# Editing a minibinder against a Streptomyces HTH hxlR-type domain-containing protein

Target, an HTH hxlR-type domain-containing protein from Streptomyces: MEDQSKHRDPEAMAHCPVALSLDVVGTRSTLIIVREAFFGTRRFGDFAERVGIGEAATAARLKDLVASGLMEKVPYQEPGQRKRYEYQLTDKGLGLFHAIMSLRDWGETWLSGSRVTPWRFAHRDCGAEVHTVARCTAGHDVHLDEFTAVRQTERPTAAPDTHN

Starting minibinder: SEEEFLKNFKKLFKKFGGSGQKAEAYLIKELGYSEEQVDEMEKKAYEKWLKKNPDSLADLSDFLDGHPNYITYIQQ

Here is the predicted structure of the unmutated complex.
């Protein structure tokens, strides 16, 4: 792969989308909380118990996730009980599901050795394993040796067969 | 009174298998306490807890969810 770093301004790269993402979810406990929310964890007490970082850290991470717009606090009331509040992923937070899936797969492949890992994604209807793939907007599966980095001065247009 | 509230909550908390929410609902529905009376007890417990945990960013709702038997902070 040819070195692309000669043409990048370091100050501009501080705002690259990867760096921006890490500013929000680059702490281990923050991303583990997001993972728990994908599994349906919603209550503060359950987050604190299941993530294992203590109540103070859990509160700080959930507050940051709400402030960043990845989660929101919503009212919750079961029949015969007083109203309480729970945390839910927003659409912005739900947008991380591909990243969670990719991290799971990478960690299983390279870090787990021969251990059976505790969970995987499956398609609800057919039961087959679900994994991420890279696909260009023209519909091709794209492997690592087929990528190129392109300097961006404006947002790309839609796929070639789509016009507006 | 506060003492009567605490006695009733403690009994109901045990009766409902460790649910503060069910205990509170019963206090209001069956024992005639107002929502405001329960709210004031929740806030009192939270304020006492926060005094001992001043760096916590947990709000009242987080506190209640993590400490379903919150009256223990009033009794200490």
């Amino acid at each position: 792969m040819e070195d692309q770093s000669k043409h990048r301004d370091p100050e501009a790269m501080a705002h690259c989308p990867v760096a921006l993402s890490l500013d929000v979810v680059g702490t281990r406990s923050t991303l583990i909380i997001v993972r728990e929310a994908f599994f349906g964890t919603r209550r503060f007490g359950d987050f604190a118990e299941r993530v294992g970082i203590g109540e103070a850290a859990t509160a700080a991470r959930l507050k940051d996730l709400v402030a960043s717009g990845l989660m929101e606090k919503v009212p919750y009331q079961e029949p015969g009980q007083r109203k309480r509040y729970e945390y839910q992923l927003t659409d912005k937070g739900l947008g991380l599901f591909h990243a969670i899936m990719s991290l799971r797969d990478w960690g299983e492949t390279w870090l787990s050795g021969s251990r059976v890992t505790p969970w995987r994604f499956a398609h609800r209807d057919c039961g087959a394993e679900v994994h991420t793939v890279a696909r260009c907007t023209a519909g091709h599966d794209v492997h690592l040796d087929e990528f190129t980095a392109v300097r961006q001065t404006e947002r790309p247009t839609a796929a070639p067969d789509t016009h507006n | 009174s506060e003492e009567e509230f605490l006695k009733n909550f403690k009994k109901l908390f045990k009766k409902f298998g460790g649910s503060g929410q069910k205990a509170e609902a019963y206090l209001i529905k069956e024992l005639g306490y107002s929502e405001e009376q329960v709210d004031e007890m929740e806030k009192k417990a939270y304020e006492k807890w926060l005094k001992k945990n001043p760096d916590s960013l947990a709000d009242l709702s987080d506190f209640l969810d993590g400490h379903p038997n919150y009256i223990t902070y009033i009794q200490q």

All structures and outcomes here are a computational model's view of the interface, not laboratory measurements.

## D65E

Binder D65, in helix 4, formed a salt bridge with target R43, packed against R43 and F44, and hydrogen-bonded to the backbone of F44 and G45. Lengthening it to glutamate was predicted to be tolerated, and the starting design remained the current lead. E65 contacted target Y76 instead, and binder Q21 lost its hydrogen bond to R43. The new hydrogen bond and packing at Y76 may have offset the losses.

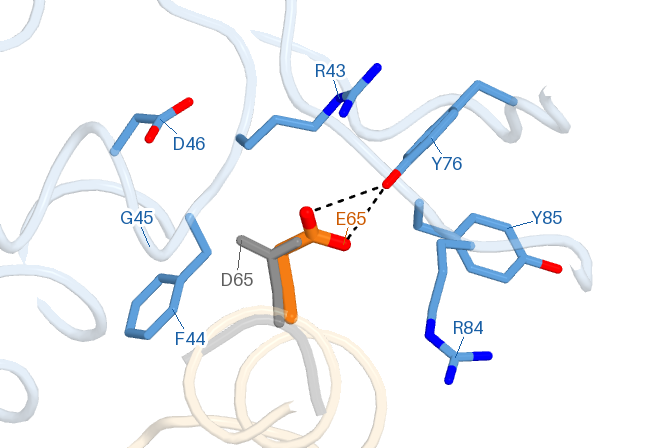
D65E near target R43, F44, G45 and Y76, with the old side chain in gray, the new one in orange and target residues in blue. Each close-up shows one of several predicted models, with close polar atoms joined by dashes; some don't hold up in repeat predictions, and the text doesn't count them.

## Q37Y/N69D

Neither binder Q37, in helix 3, nor N69, in a loop, had a stable contact with the target. The modelled interface was essentially unchanged in this mutant, which was not kept. Y37 and D69 made no lasting contacts either, probably explaining the indifference.

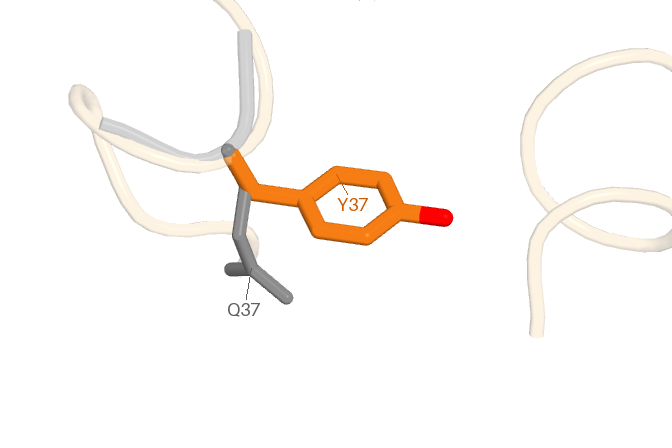
The Q37Y edit, with no target residue near enough to be drawn.

## S61A

Binder S61, in helix 4, rested against target Y85. Replacing it with alanine was predicted to be severely damaging, and the edit was dropped. No reliable pose emerged. Alanine lacks only the hydroxyl, so that group may have mattered, although the packing contact alone did not explain so large an effect.

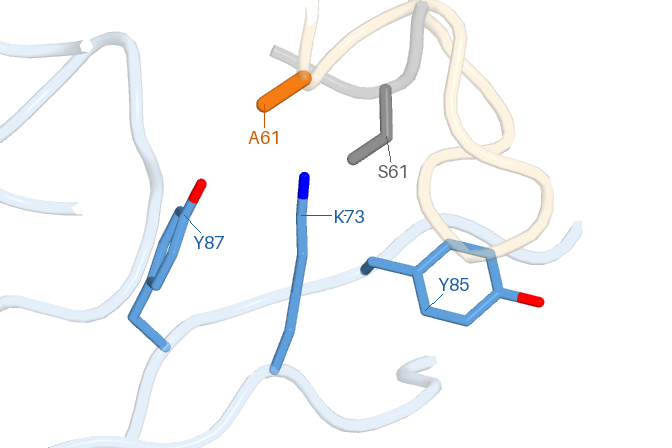
S61A overlaid on the earlier design's pose, near target K73, Y85 and Y87.

## D65K

This edit reversed the charge of binder D65, the partner of target R43 and the F44/G45 backbone. It was predicted to impair binding greatly, so aspartate stayed. The mutant could not be placed with confidence. Lysine probably faced repulsion from R43, and it cannot accept hydrogen bonds from backbone amides.

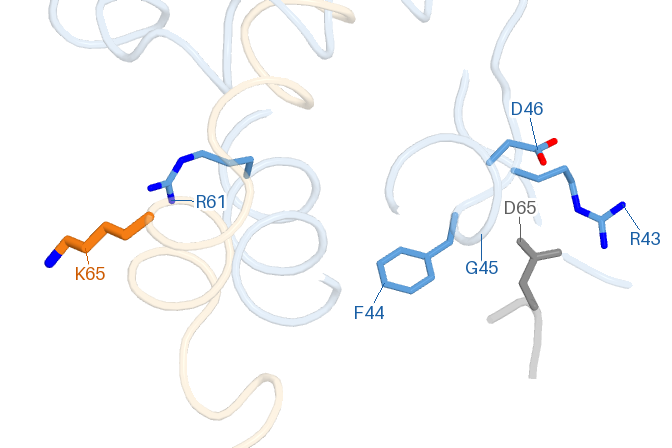
D65K overlaid on the earlier design's pose, near target R43, F44 and G45.

## L57D

Binder L57, a loop residue, packed against A60 and K63 on a target helix. With aspartate here the modelled interface improved, and the mutant became the current lead. D57 kept that packing, extended it to A59 and formed a salt bridge with K63. The gain likely came from pairing with a charge that leucine could only lie beside.

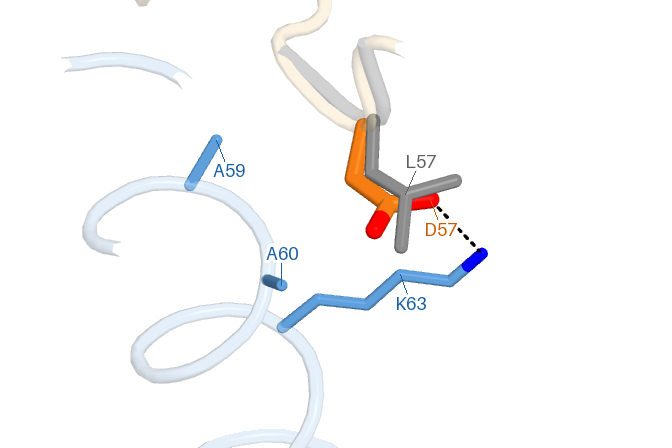
L57D beside target A59, A60 and K63.

## A25R

Binder A25, in helix 2, lay against target Q81. Arginine was predicted to be damaging and was not adopted. R25 packed on G80 instead, while binder D65 lost its hydrogen bonds to the F44/G45 backbone. A long, positive side chain beside this arginine-bearing target loop may have shifted the whole binder.

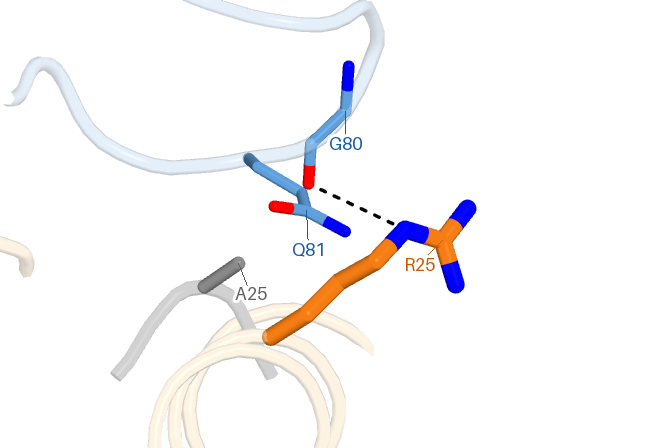
A25R beside target G80 and Q81.

## D65S/G66A

In helix 4, binder D65 engaged target R43 and the F44/G45 backbone, while G66 only grazed F44 and E55. Together the edits were predicted to be advantageous, and both entered the current lead.

S65 preserved the backbone hydrogen bonds without the R43 salt bridge, and A66 packed against F44. Elsewhere, binder S61 gained a hydrogen bond to the backbone of target Y85, and binder L64 stopped packing on R84. A negative charge at 65 therefore seemed dispensable. Alanine may have filled a small gap and steadied the helix, but neither edit could be credited alone.

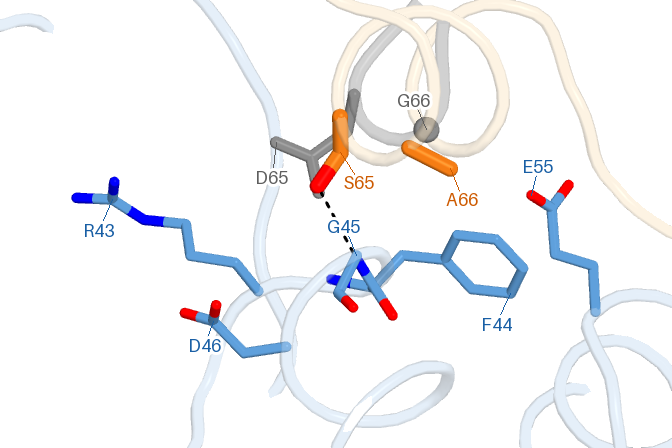
D65S/G66A near target R43, F44, G45 and E55.

## A58S/D62E

Binder A58, in a loop, brushed target F44 and A59. Binder D62, in helix 4, packed on F44 and Y87, formed a salt bridge with K73 and hydrogen-bonded to Y87. The modelled interface deteriorated sharply, and the pair was discarded.

S58 made only glancing contacts, and E62 retained all but the Y87 packing. Binder D57, however, lost its hold on target K63. The longer acid or the added hydroxyl may have displaced the loop; their effects were not separated.

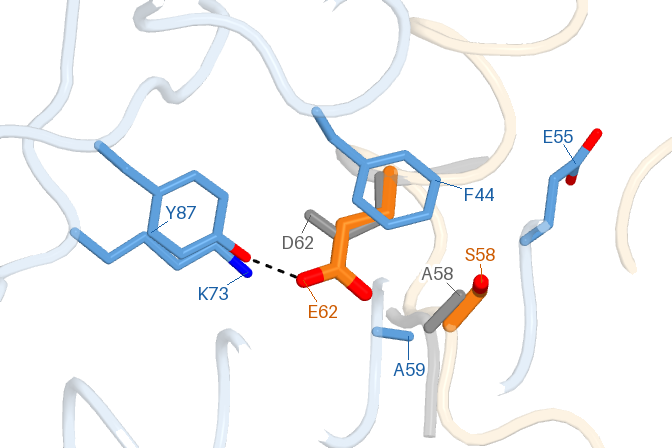
A58S/D62E among target F44, E55, A59, K73 and Y87.

## Q21D

In the current lead, binder Q21 in helix 2 hydrogen-bonded to target Q81 and the R82 backbone, and packed on R84. Aspartate was predicted to improve binding and was carried forward. D21 exchanged those contacts for a salt bridge with R84. Binder S61 lost its hydrogen bond to Y85, and D62 its packing on Y87. Charge pairing with this basic patch apparently outweighed the losses.

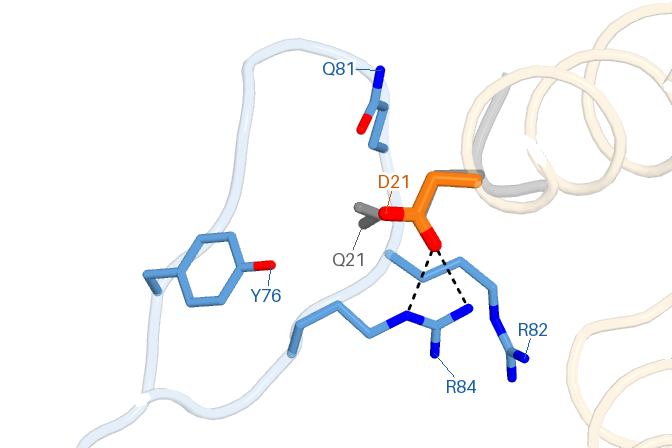
Q21D near target Q81, R82 and R84.

## A66Q

Binder A66 packed its methyl group against target F44. Glutamine was predicted to be highly damaging, leaving the current lead in place. No dependable pose was found, plausibly because the space beside F44 could not hold a long polar side chain.

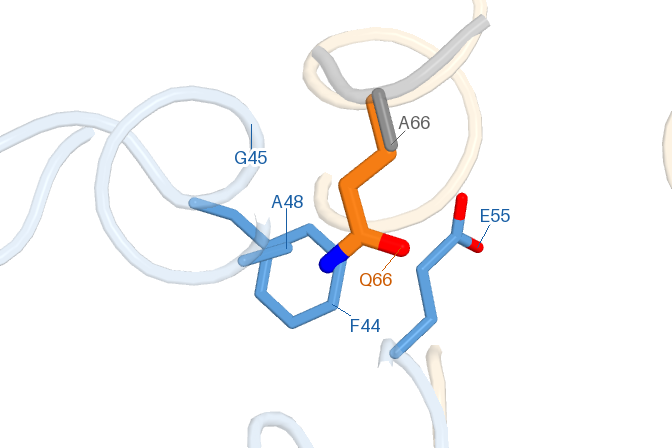
A66Q overlaid on the earlier design's pose, near target F44, G45, A48 and E55.

## H67Y

Binder H67, in the loop after helix 4, packed against target E55 and hydrogen-bonded to it. Tyrosine was predicted to impair binding, so histidine was retained. Y67 made the same kinds of contact with E55, leaving the decline unexplained.

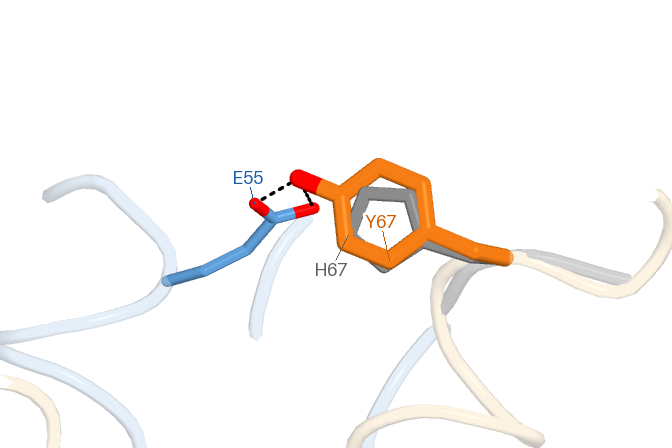
H67Y beside target E55.

## E42F

Binder E42, in helix 3, formed salt bridges with target R82 and R84. Phenylalanine made the modelled interface deteriorate markedly and was rejected. F42 merely packed on R82, and binder E35 and V38 lost their contacts with that arginine. Removing the charge probably unsettled the wider network around R82.

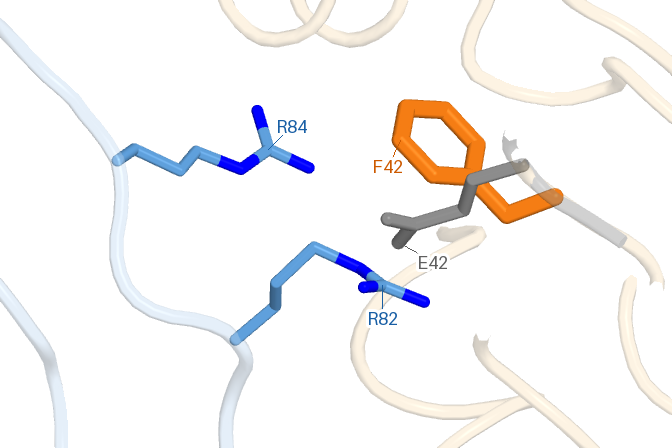
E42F beside target R82 and R84.

## A66T

This edit put a branched side chain at binder A66, against target F44. It was predicted to be damaging, though less so than glutamine, and alanine stayed. T66 packed on F44 and E55 and hydrogen-bonded to E55, and binder S65 gained packing on F44. Binder H67, however, lost contact with E55. Threonine seemed to crowd out its neighbour, again suggesting little spare room.

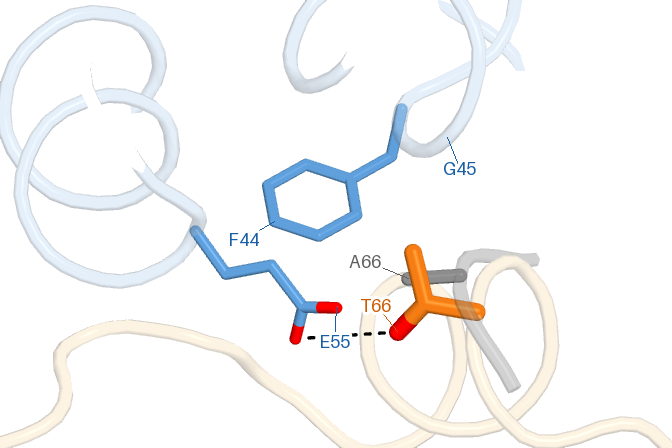
A66T near target F44, G45 and E55.

## K22R

Binder K22, in helix 2, had only marginal contact with target Q81. Arginine was predicted to be tolerated but did not displace the current lead. R22 was just as peripheral, and binder D62 regained packing on Y87. Keeping the charge at the interface's edge presumably changed little.

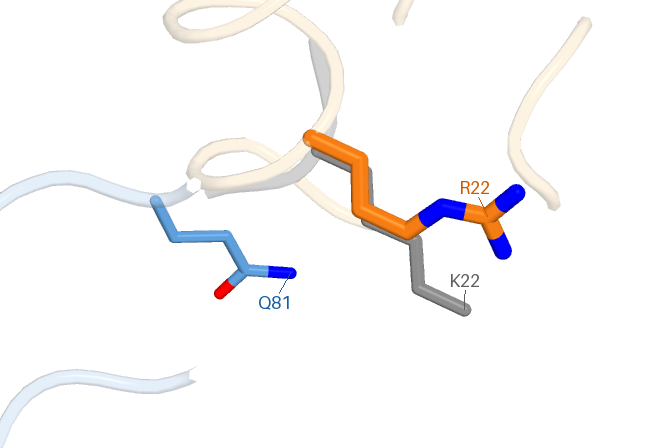
K22R beside target Q81.

## E42N/L64A

Binder E42 bridged target R82 and R84, whereas L64, in helix 4, now scarcely reached R84. This mutant was predicted to impair binding severely and was set aside. Neither new residue held a target contact, and binder E35 lost its backbone hydrogen bond to R82, although D62 regained packing on Y87. Given the E42F result, the missing charge was a likely cause, but L64A may have contributed.

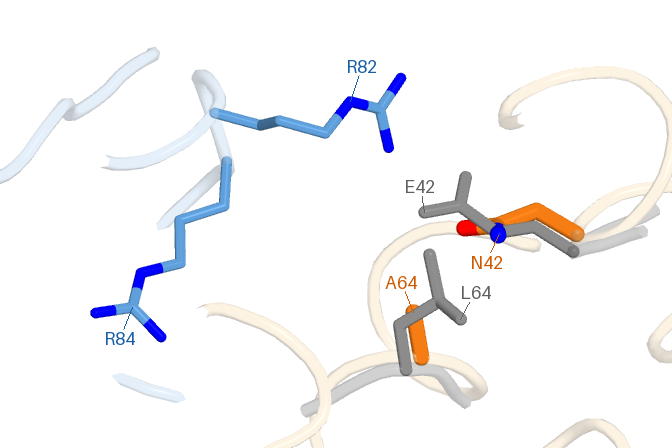
E42N/L64A near target R82 and R84.

## E35Q

Binder E35, in helix 3, held target R82 through a salt bridge and a backbone hydrogen bond. With glutamine, the modelled interface deteriorated greatly, so glutamate was kept. Q35 hardly reached R82, and binder E24 and I28 lost their contacts with it. Since glutamine is similar in size, charge was probably what positioned the arginine.

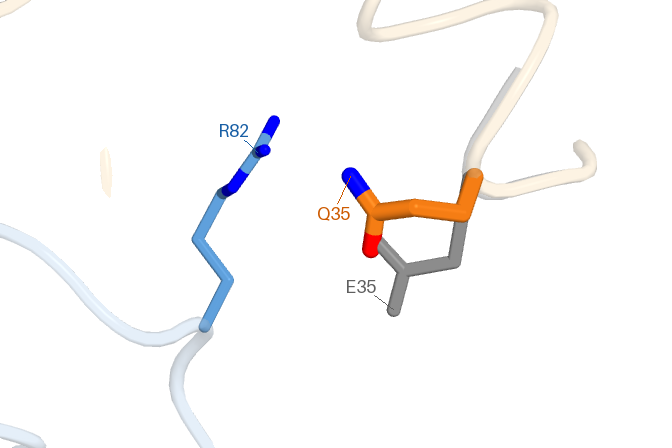
E35Q beside target R82.

## E35L

Here a hydrophobic residue replaced binder E35, the acidic partner of target R82. The edit was predicted to be damaging and was not retained. L35 only skimmed R82, and binder I28 lost its packing there, while D62 regained packing on Y87. This again suggested a need for the acid, though why leucine cost less than glutamine was unclear.

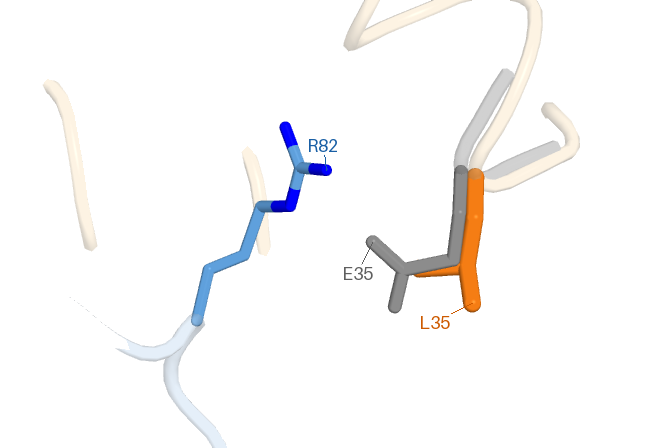
E35L beside target R82.

## The final design

The best design carried Q21D/L57D/D65S/G66A. It was predicted to bind far better than the starting design, with a confidently modelled interface.

Final sequence: SEEEFLKNFKKLFKKFGGSGDKAEAYLIKELGYSEEQVDEMEKKAYEKWLKKNPDSDADLSDFLSAHPNYITYIQQ

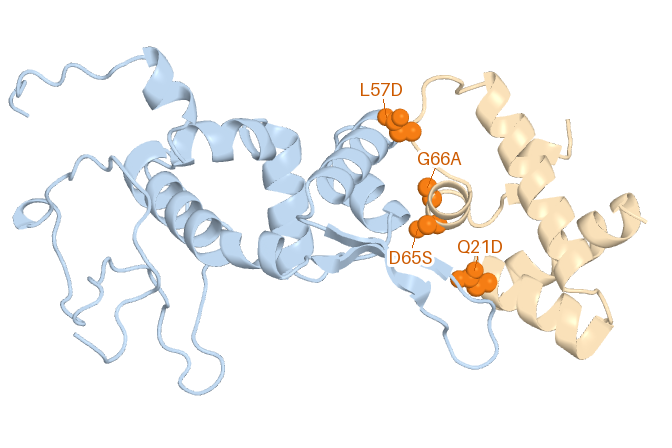
The final complex, with the target in pale blue, the binder in pale orange and side chains that differ from the start as orange spheres.

## What this target wants from a binder

The predictions favored acids facing the target's basic residues. Binder E24, E35, D39 and E42 paired with R82, with I28 and V38 packing against it, while D21, E24 and E42 paired with R84. Binder D57 met target K63, and D59 and D62 met K73. Of these, several were never edited, so their roles rested on modelled contacts alone.

Along helix 4, the predictions favored compact side chains: serine at 61 against target Y85, a small hydrogen-bonding residue at 65 for the F44/G45 backbone, and alanine at 66 against F44. Just beyond, histidine at 67 suited target E55 better than tyrosine did.

The changes to avoid, by these predictions, were neutralizing 35 or 42, placing arginine at 25 or lysine at 65, removing the hydroxyl at 61, enlarging 66 beyond alanine, and combining A58S with D62E.